Interviewer: What is the target?

Designer: NapD, a chaperone from Paracoccaceae, possibly just one domain of it. The site spans a helix and the neighbouring strands.

Interviewer: The target sequence is: MTDELHIASFALRCDPAQTGDLLAALRALPGVTIGTEDAASGKAVVVMEAPDDRTITRTLAEIQLMPGVVNAALVYQHILNTDELTTTEGSPT

The starting binder, a nanobody, is: QVQLQESGGGLVQPGGSLRLSCAASGSISSDSIMGWYRQPPGKQREWVATIDGDGEPDYADSVKGRFAISRDNAKNTVYLQMNDLKPEDTAVYYCNAFDRYDTSWGQGTQVTVSS

Predicted starting complex, target first:
């Protein structure tokens, strides 16, 4: 069994009046961080790390329903195997 | 641009069944994630089910085992088979498509479960 790390980024468009509360709620989600944000324009990029695509899809569904979210779009997705993470430890000079 | 049209809603008795359809017009990729959401009276819209481009379904706990989502990529249509309907399933049901860098919502179809 191979462990995987799924990384996805979403671009959000939000109602500017609700963006502050929305960003706080996003940061509380497991595996979610804010990559960039502009609360005045209601734009944010959310970065998500999850063990599988199903978790990413469920989290996207949840984000689309959060108060203030107008639109969400997938910007970037990448899958890392845990073996790839361990191979980079060989060059810490 | 993608437009979504839901159909199949109506009035049904508890324990009954309905099948919802959502036809997409315009260009939609087979890799899109399509789904069903619902808004019960006086409540916020909530997730019901999704189906990804590989045809893998996922369900909210409240409907798992009773609802089945499927898609027909040749017809750009997603379906929701709803069995063993309960009064708490009463809601406006919305179709959703997440296509590359955008999302689309349908206008909704009313489902009412009442004796």
């Amino acid at each position: 069994m191979t462990d995987e790390l799924h990384i996805a980024s979403f671009a959000l468009r939000c109602d500017p009046a609700q963006t502050g509360d929305l960003l706080a709620a996003l940061r509380a989600l497991p595996g979610v961080t804010i990559g960039t944000e502009d609360a005045a324009s209601g734009k944010a990029v959310v970065v998500m790390e999850a063990p599988d695509d199903r978790t990413i899809t469920r989290t996207l569904a949840e984000i689309q329903l959060m108060p203030g979210v107008v639109n969400a779009a997938l910007v970037y997705q990448h899958i890392l195997n845990t073996d790839e993470l361990t191979t980079t430890e060989g060059s810490p000079t | 641009q993608v437009q979504l049209q839901e159909s199949g809603g109506g009035l049904v008795q508890p324990g009954g069944s309905l099948r919802l359809s959502c036809a997409a017009s315009g260009s939609i990729s087979s890799d899109s994630i399509m789904g069903w959401y619902r808004q019960p009276p006086g409540k916020q819209r909530e997730w019901v089910a999704t189906i990804d481009g590989d045809g893998e379904p996922d369900y909210a706990d409240s409907v798992k085992g009773r609802f089945a989502i499927s898609r027909d990529n040749a017809k750009n249509t997603v379906y929701l088979q709803m069995n063993d309907l309960k009064p708490e399933d009463t809601a406006v049901y919305y179709c959703n498509a997440f296509d590359r860098y955008d999302t689309s919502w349908g206008q909704g179809t009313q489902v009412t479960v009442s004796s």

How should I read the numbers and results?

Designer: Numbering runs sequentially along each chain, without an antibody scheme. All structures and outcomes here are computed predictions, untested by experiment. Initially, the binder's framework and CDR2 lie against the helix, while CDR3 reaches the strands. Each mutant is made from, and compared with, the best design so far, the incumbent.

Interviewer: True or false: p.Asp102Gly, in CDR3, binds less tightly than the starting design.

Designer: False; it is predicted to bind far more tightly and becomes the incumbent. Asp102's hydrogen bond to target Asn71 goes, as does binder Ile33's contact with target Thr57. But binder Asp99 and Thr103 gain backbone-to-backbone hydrogen bonds with target Leu74 and Ala72, respectively. Glycine's flexibility probably lets the loop settle along the strand.

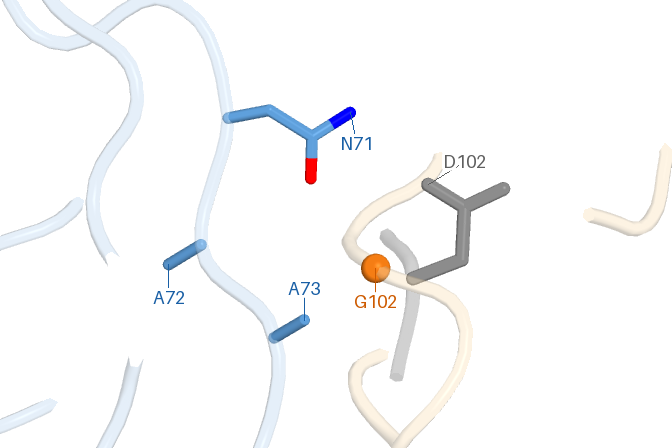
The p.Asp102Gly change beside target Asn71, Ala72 and Ala73, with the old side chain gray, the new one orange and target residues blue. In every panel, a dashed line is a polar contact in that particular model; the text follows the consensus of the predictions, so the two can differ.

Interviewer: Choose a label for p.Asp52Met + p.Phe98Ile: beneficial, detrimental or neutral.

Designer: Beneficial in the model, so both are kept. In CDR2, Asp52 had no stable contact, whereas Met52 rests against target Asp53 and Ile56. In CDR3, Ile98 retains target Leu60 and Ala72 and trades Ala73 and Leu74 for Phe10 and Gln64. Binder Ile33 also reaches Phe10 and Leu60. Better hydrophobic packing is plausible, though neither change can take the credit alone.

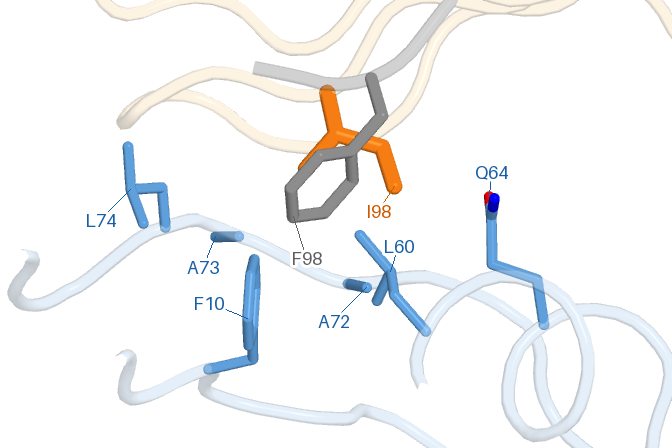
The p.Phe98Ile change among target Phe10, Leu60, Gln64, Ala72, Ala73 and Leu74.

Interviewer: Does binding survive p.Gly102Phe intact?

Designer: No, predicted binding weakens, and glycine stays. The ring only grazes target Ala72 and Ala73, while binder Thr103 loses its hydrogen bonds to Asn71 and Ala72. Bulk here seems to disturb the loop, outweighing some added packing on the helix.

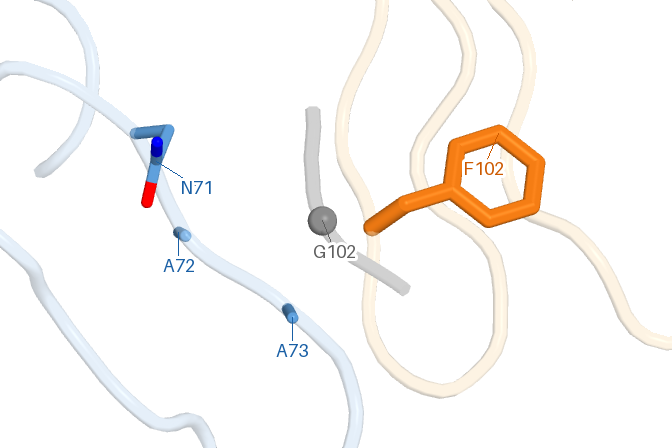
The p.Gly102Phe change near target Asn71, Ala72 and Ala73.

Interviewer: True or false: p.Glu56Phe, in CDR2, binds less tightly than the incumbent.

Designer: False; modelled binding is roughly equal, and the incumbent stands. Neither the glutamate nor the ring holds a lasting contact with the target, which may explain the indifference.

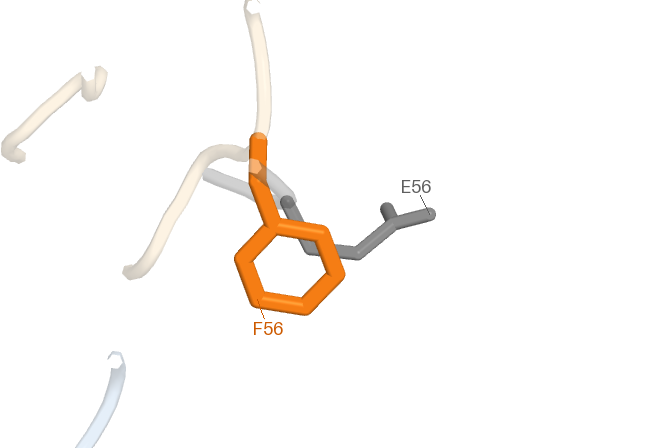
The p.Glu56Phe change, with no target residue close enough to draw.

Interviewer: How would you label p.Ser32Ala + p.Glu56Phe?

Designer: Neutral, by prediction, so neither is adopted. Position 32 in CDR1 has no regular target partner before or after. This time Phe56 leans on target Asp53, but that contact brings no evident gain.

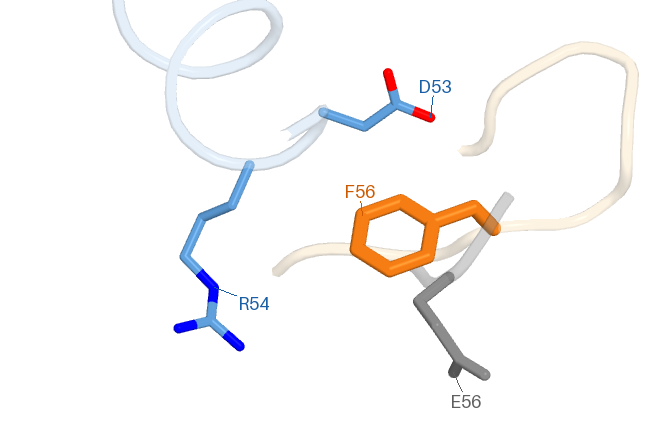
The p.Glu56Phe change near target Asp53 and Arg54.

Interviewer: Does binding come through p.Thr50Leu + p.Asp99Trp intact?

Designer: No, it is predicted to weaken greatly, and both are dropped. Leu50 in CDR2 adds target Ala61 to threonine's contact with Thr57, and Trp99 keeps the backbone bond to Leu74. However, binder Ile33 leaves target Leu60, and binder Tyr59 loses its backbone hydrogen bond to target Arg58. The larger side chains may shift the binder's seating; either could be responsible.

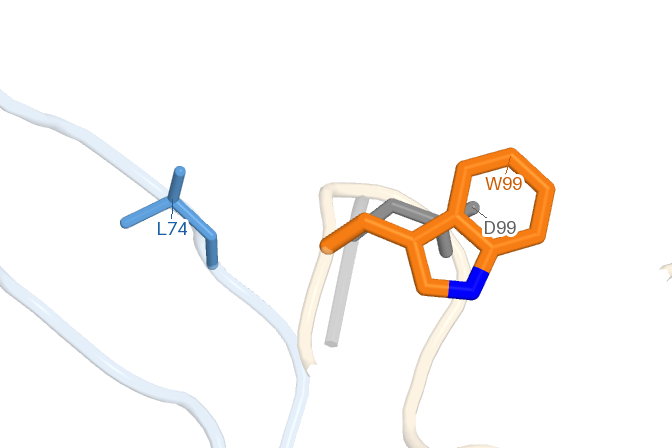
The p.Asp99Trp change beside target Leu74.

Interviewer: True or false: p.Asn96Leu + p.Gly102Trp binds less tightly than the incumbent.

Designer: True, far less tightly in the model, so it is set aside. Asn96 in CDR3 hydrogen-bonds to target Gln64, which leucine can only lean against. Binder Tyr37 loses its bond to Gln64 too, and Trp102 merely brushes Ala72 and Ala73. Stripping a polar residue of partners and crowding the loop could both contribute.

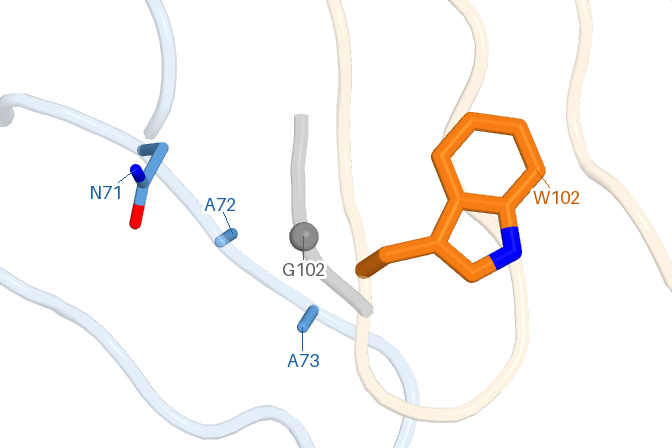
The p.Gly102Trp change near target Asn71, Ala72 and Ala73.

Interviewer: Beneficial, detrimental or neutral: p.Asp99Glu?

Designer: Strongly detrimental, as computed, so Asp99 stays. Glutamate keeps both the charge and the backbone bond to target Leu74, and the contacts don't explain the loss. Perhaps the shorter aspartate supports the loop's own shape.

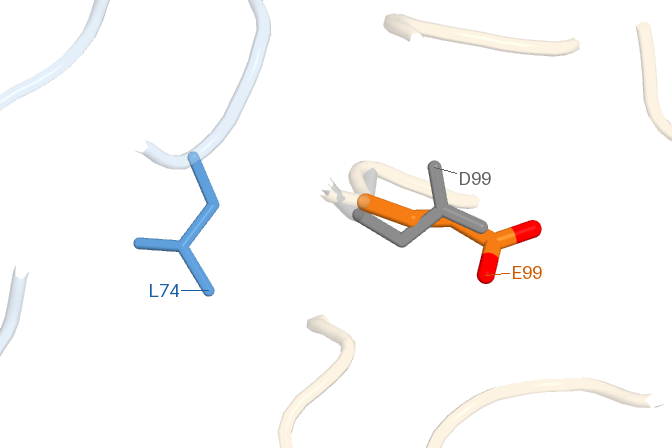
The p.Asp99Glu change beside target Leu74.

Interviewer: Is binding intact after p.Ile33Val + p.Asp58Pro?

Designer: No, it is expected to weaken, and the incumbent holds. In CDR1, the shorter Val33 keeps target Leu60 but misses Phe10. In CDR2, Pro58 sits against target Arg54 and Thr57 but cannot replace aspartate's salt bridge to target Arg58. Either loss could matter.

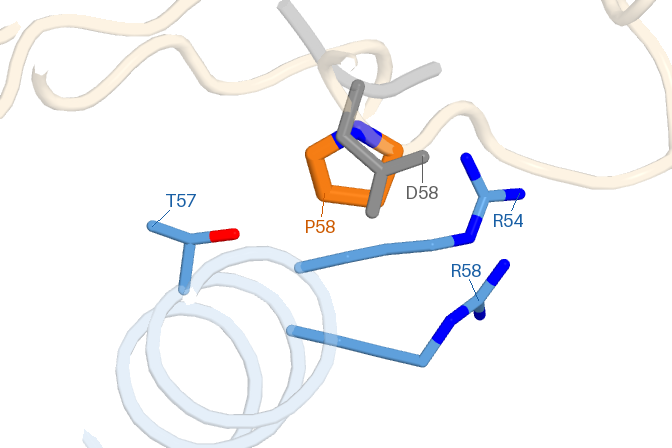
The p.Asp58Pro change near target Arg54, Thr57 and Arg58.

Interviewer: True or false: p.Thr103Ile binds less tightly than the incumbent.

Designer: True, the prediction is weaker binding, so threonine remains. Isoleucine contacts target Gln64, Asn71 and Ala72 and keeps a backbone bond to Asn71. It gives up the side-chain hydrogen bond to Asn71 and the bonds to Ala72's backbone. This strand edge apparently values a hydroxyl above extra hydrophobic surface.

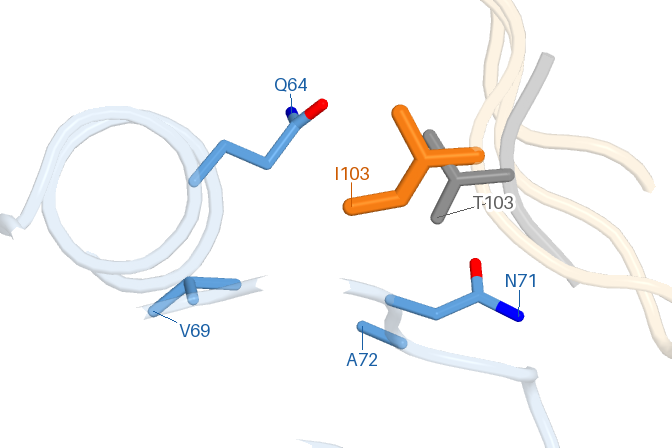
The p.Thr103Ile change among target Gln64, Val69, Asn71 and Ala72.

Interviewer: Which label fits p.Ile33Trp + p.Ile98Gly?

Designer: Detrimental, by a large predicted margin, and it is discarded. Both isoleucines covered target Phe10 and Leu60. The mutant cannot be placed reliably on the target, so its contacts are unknown. Glycine may hollow out the hydrophobic core, tryptophan may overfill it, or both.

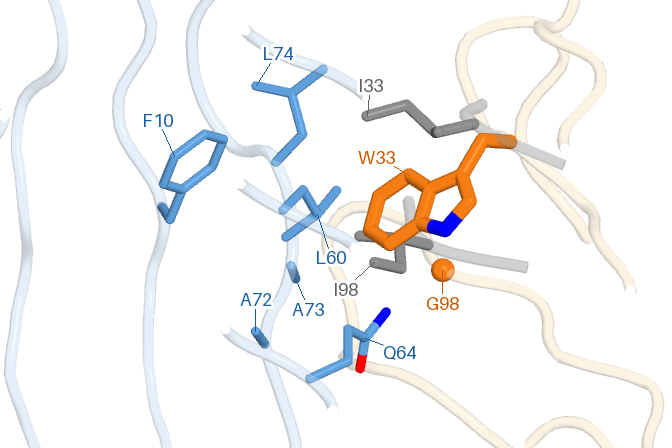
The p.Ile33Trp + p.Ile98Gly changes with target Phe10, Leu60, Gln64, Ala72, Ala73 and Leu74.

Interviewer: Does binding survive p.Asp54Asn + p.Glu56Phe intact?

Designer: Yes, and it is predicted to improve, making this the incumbent. Binder Asp54 had no stable partner, but Asn54 hydrogen-bonds to target Asp53. Phe56 now lies across target Asp53, Arg54 and Thr57. Since p.Glu56Phe alone was neutral, Asn54 seems to make the difference, by itself or with the ring. Removing negative charge near Asp53 may let CDR2 approach.

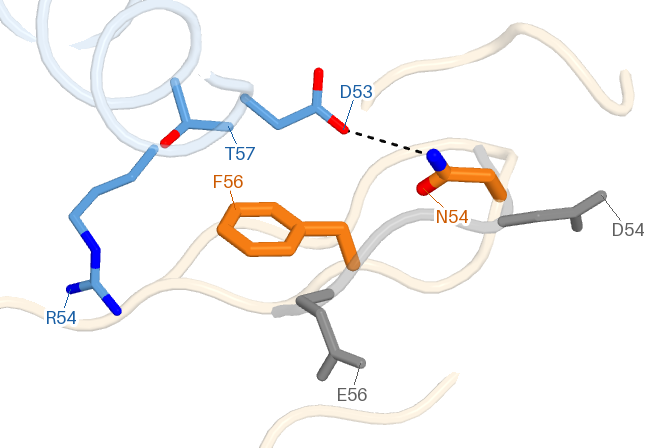
The p.Asp54Asn + p.Glu56Phe changes beside target Asp53, Arg54 and Thr57.

Interviewer: True or false: p.Ile33Phe binds less tightly than the incumbent.

Designer: False; computed binding is about equal, so Ile33 stays. The ring keeps target Phe10 and Leu60 and extends to Ile56, Leu74 and Gln77, while binder Ile98 loses touch with Ala73. There appears to be room for phenylalanine, but wider contact is no guarantee of a gain.

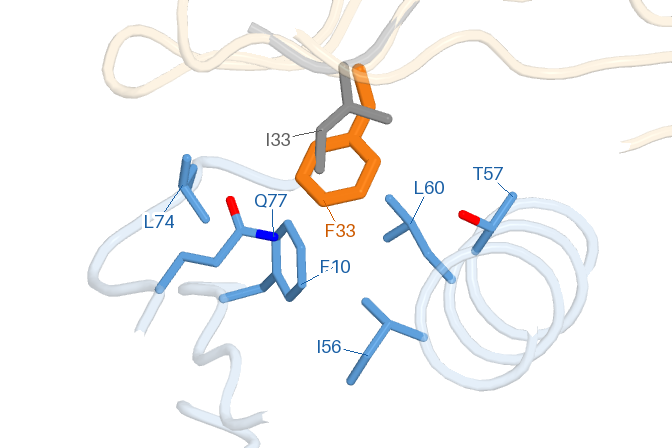
The p.Ile33Phe change among target Phe10, Ile56, Thr57, Leu60, Leu74 and Gln77.

Interviewer: And your label for p.Gly102Asn?

Designer: Detrimental in the model, so it isn't kept. Like glycine, asparagine only skims target Asn71, Ala72 and Ala73. Binder Thr103 loses its packing against Asn71, and binder Tyr37 against target Ala61. With aspartate and phenylalanine also inferior, this position seems to prefer no side chain at all.

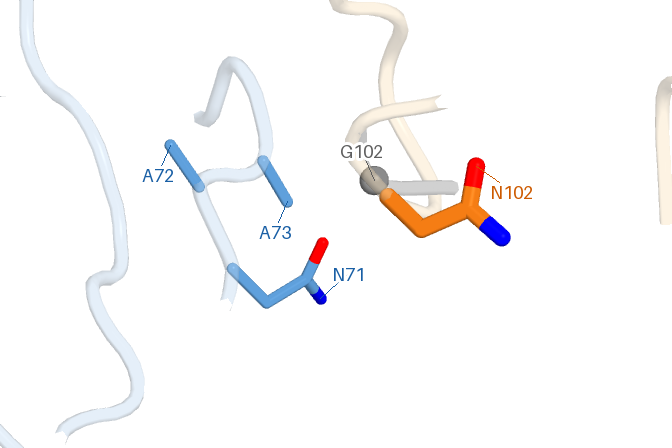
The p.Gly102Asn change near target Asn71, Ala72 and Ala73.

Interviewer: Does binding come through p.Ile33Phe + p.Met34Leu + p.Pro57Lys + p.Arg100Ser intact?

Designer: Yes, the model has it improving, and all four changes enter the incumbent. Phe33 adds target Ile56, Thr57 and Gln77 to Phe10 and Leu60. Binder positions 34 and 57 still lack stable contacts, and Ser100, like arginine, just brushes target Ala73 and Leu74. Binder Asp58 even loses a hydrogen bond to Thr57. Phe33 alone was neutral, so the others presumably contribute, but the contacts don't show how.

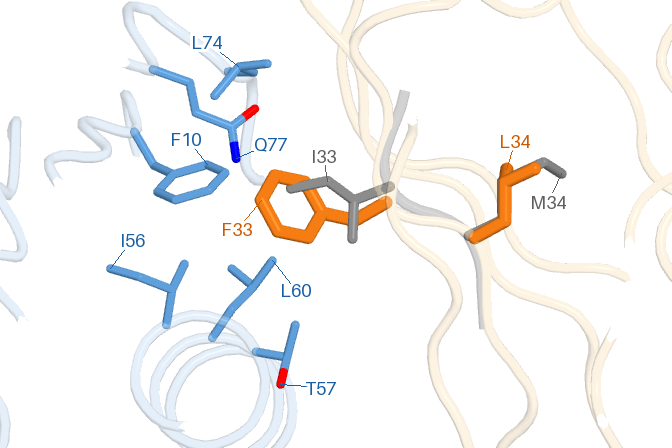
The p.Ile33Phe + p.Met34Leu changes with target Phe10, Ile56, Thr57, Leu60, Leu74 and Gln77.

Interviewer: True or false: p.Asp31Gln + p.Asn54Tyr + p.Phe56Leu + p.Asp58Gly binds less tightly than the incumbent.

Designer: True, predicted binding is much weaker, and none is retained. Gln31 in CDR1 remains peripheral. Tyr54 exchanges the hydrogen bond to target Asp53 for packing against Gln77 and Ile79. Leu56 keeps Asp53 and reaches Ile79 but leaves target Arg54 and Thr57. Gly58 forfeits the salt bridges to target Arg54 and Arg58. CDR2 seems to lose its hold on the helix, though the blame can't be divided.

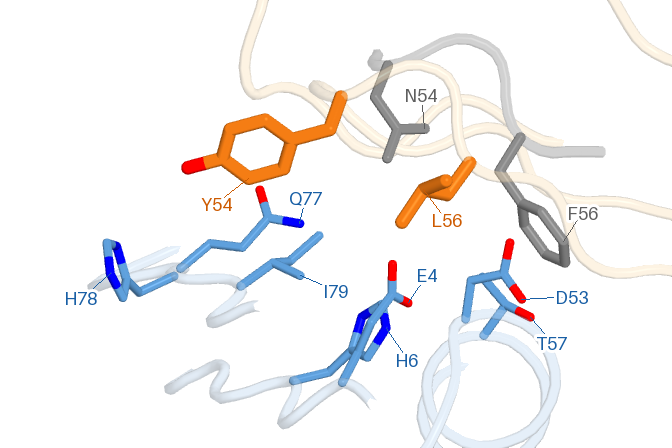
The p.Asn54Tyr + p.Phe56Leu changes near target Asp53, Thr57, Gln77 and Ile79.

Interviewer: Choose a label for p.Phe56Val + p.Ile98Phe.

Designer: Detrimental, heavily so by prediction, and the incumbent stands. Val56 reaches only target Asp53, losing Arg54 and Thr57. Phe98 trades target Gln64 for Ala73 and Leu74, while binder Phe33 comes away from target Phe10 and Thr57. The rings at 33 and 98 may compete for space, and valine may be too short, but neither effect is isolated.

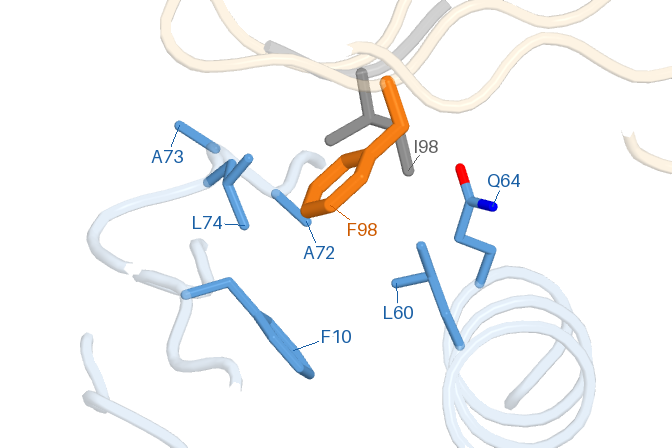
The p.Ile98Phe change among target Phe10, Leu60, Gln64, Ala72, Ala73 and Leu74.

Interviewer: Which design comes out best overall?

Designer: The one carrying p.Ile33Phe + p.Met34Leu + p.Asp52Met + p.Asp54Asn + p.Glu56Phe + p.Pro57Lys + p.Phe98Ile + p.Arg100Ser + p.Asp102Gly. It is predicted to bind far better than the start, with a confidently modelled interface.

Its sequence is: QVQLQESGGGLVQPGGSLRLSCAASGSISSDSFLGWYRQPPGKQREWVATIMGNGFKDYADSVKGRFAISRDNAKNTVYLQMNDLKPEDTAVYYCNAIDSYGTSWGQGTQVTVSS

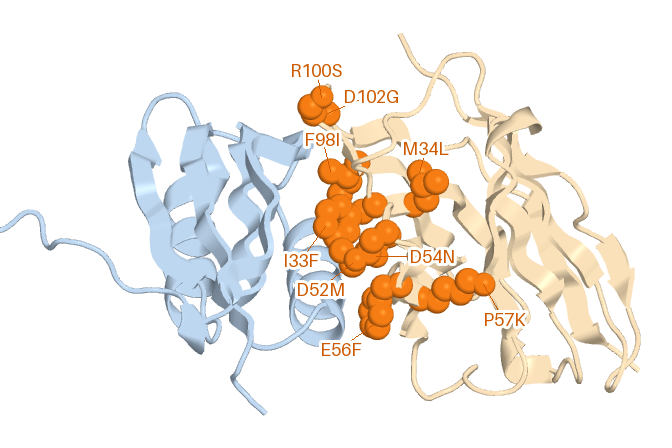
The whole final complex, with the target pale blue, the binder pale orange and side chains that differ from the start as orange spheres.

Interviewer: So what does this target want from a binder?

Designer: The predictions favor a snug hydrophobic cover over target Phe10 and Leu60, supplied by binder Ile98 with phenylalanine or isoleucine at 33. Along the target strand from Asn71 to Leu74, they favor backbone pairing through binder Asp99 and Thr103, with threonine's hydroxyl preserved and glycine at 102.

On the helix, they favor neutral side chains facing target Asp53, namely binder Met52, Asn54 and Phe56. Binder Asp58 offers a negative charge to target Arg54 and Arg58, and binder Tyr37 and Asn96 give target Gln64 polar partners. Framework Trp47 and Arg45 add packing along that helix.

They disfavor every side chain tried at binder 102, lengthening Asp99 even to glutamate, and replacing Thr103 with isoleucine. Mutants that remove Asp58 or Asn96, shrink Phe56 or replace Ile98 also fare worse, though always alongside other changes, so those warnings are less certain.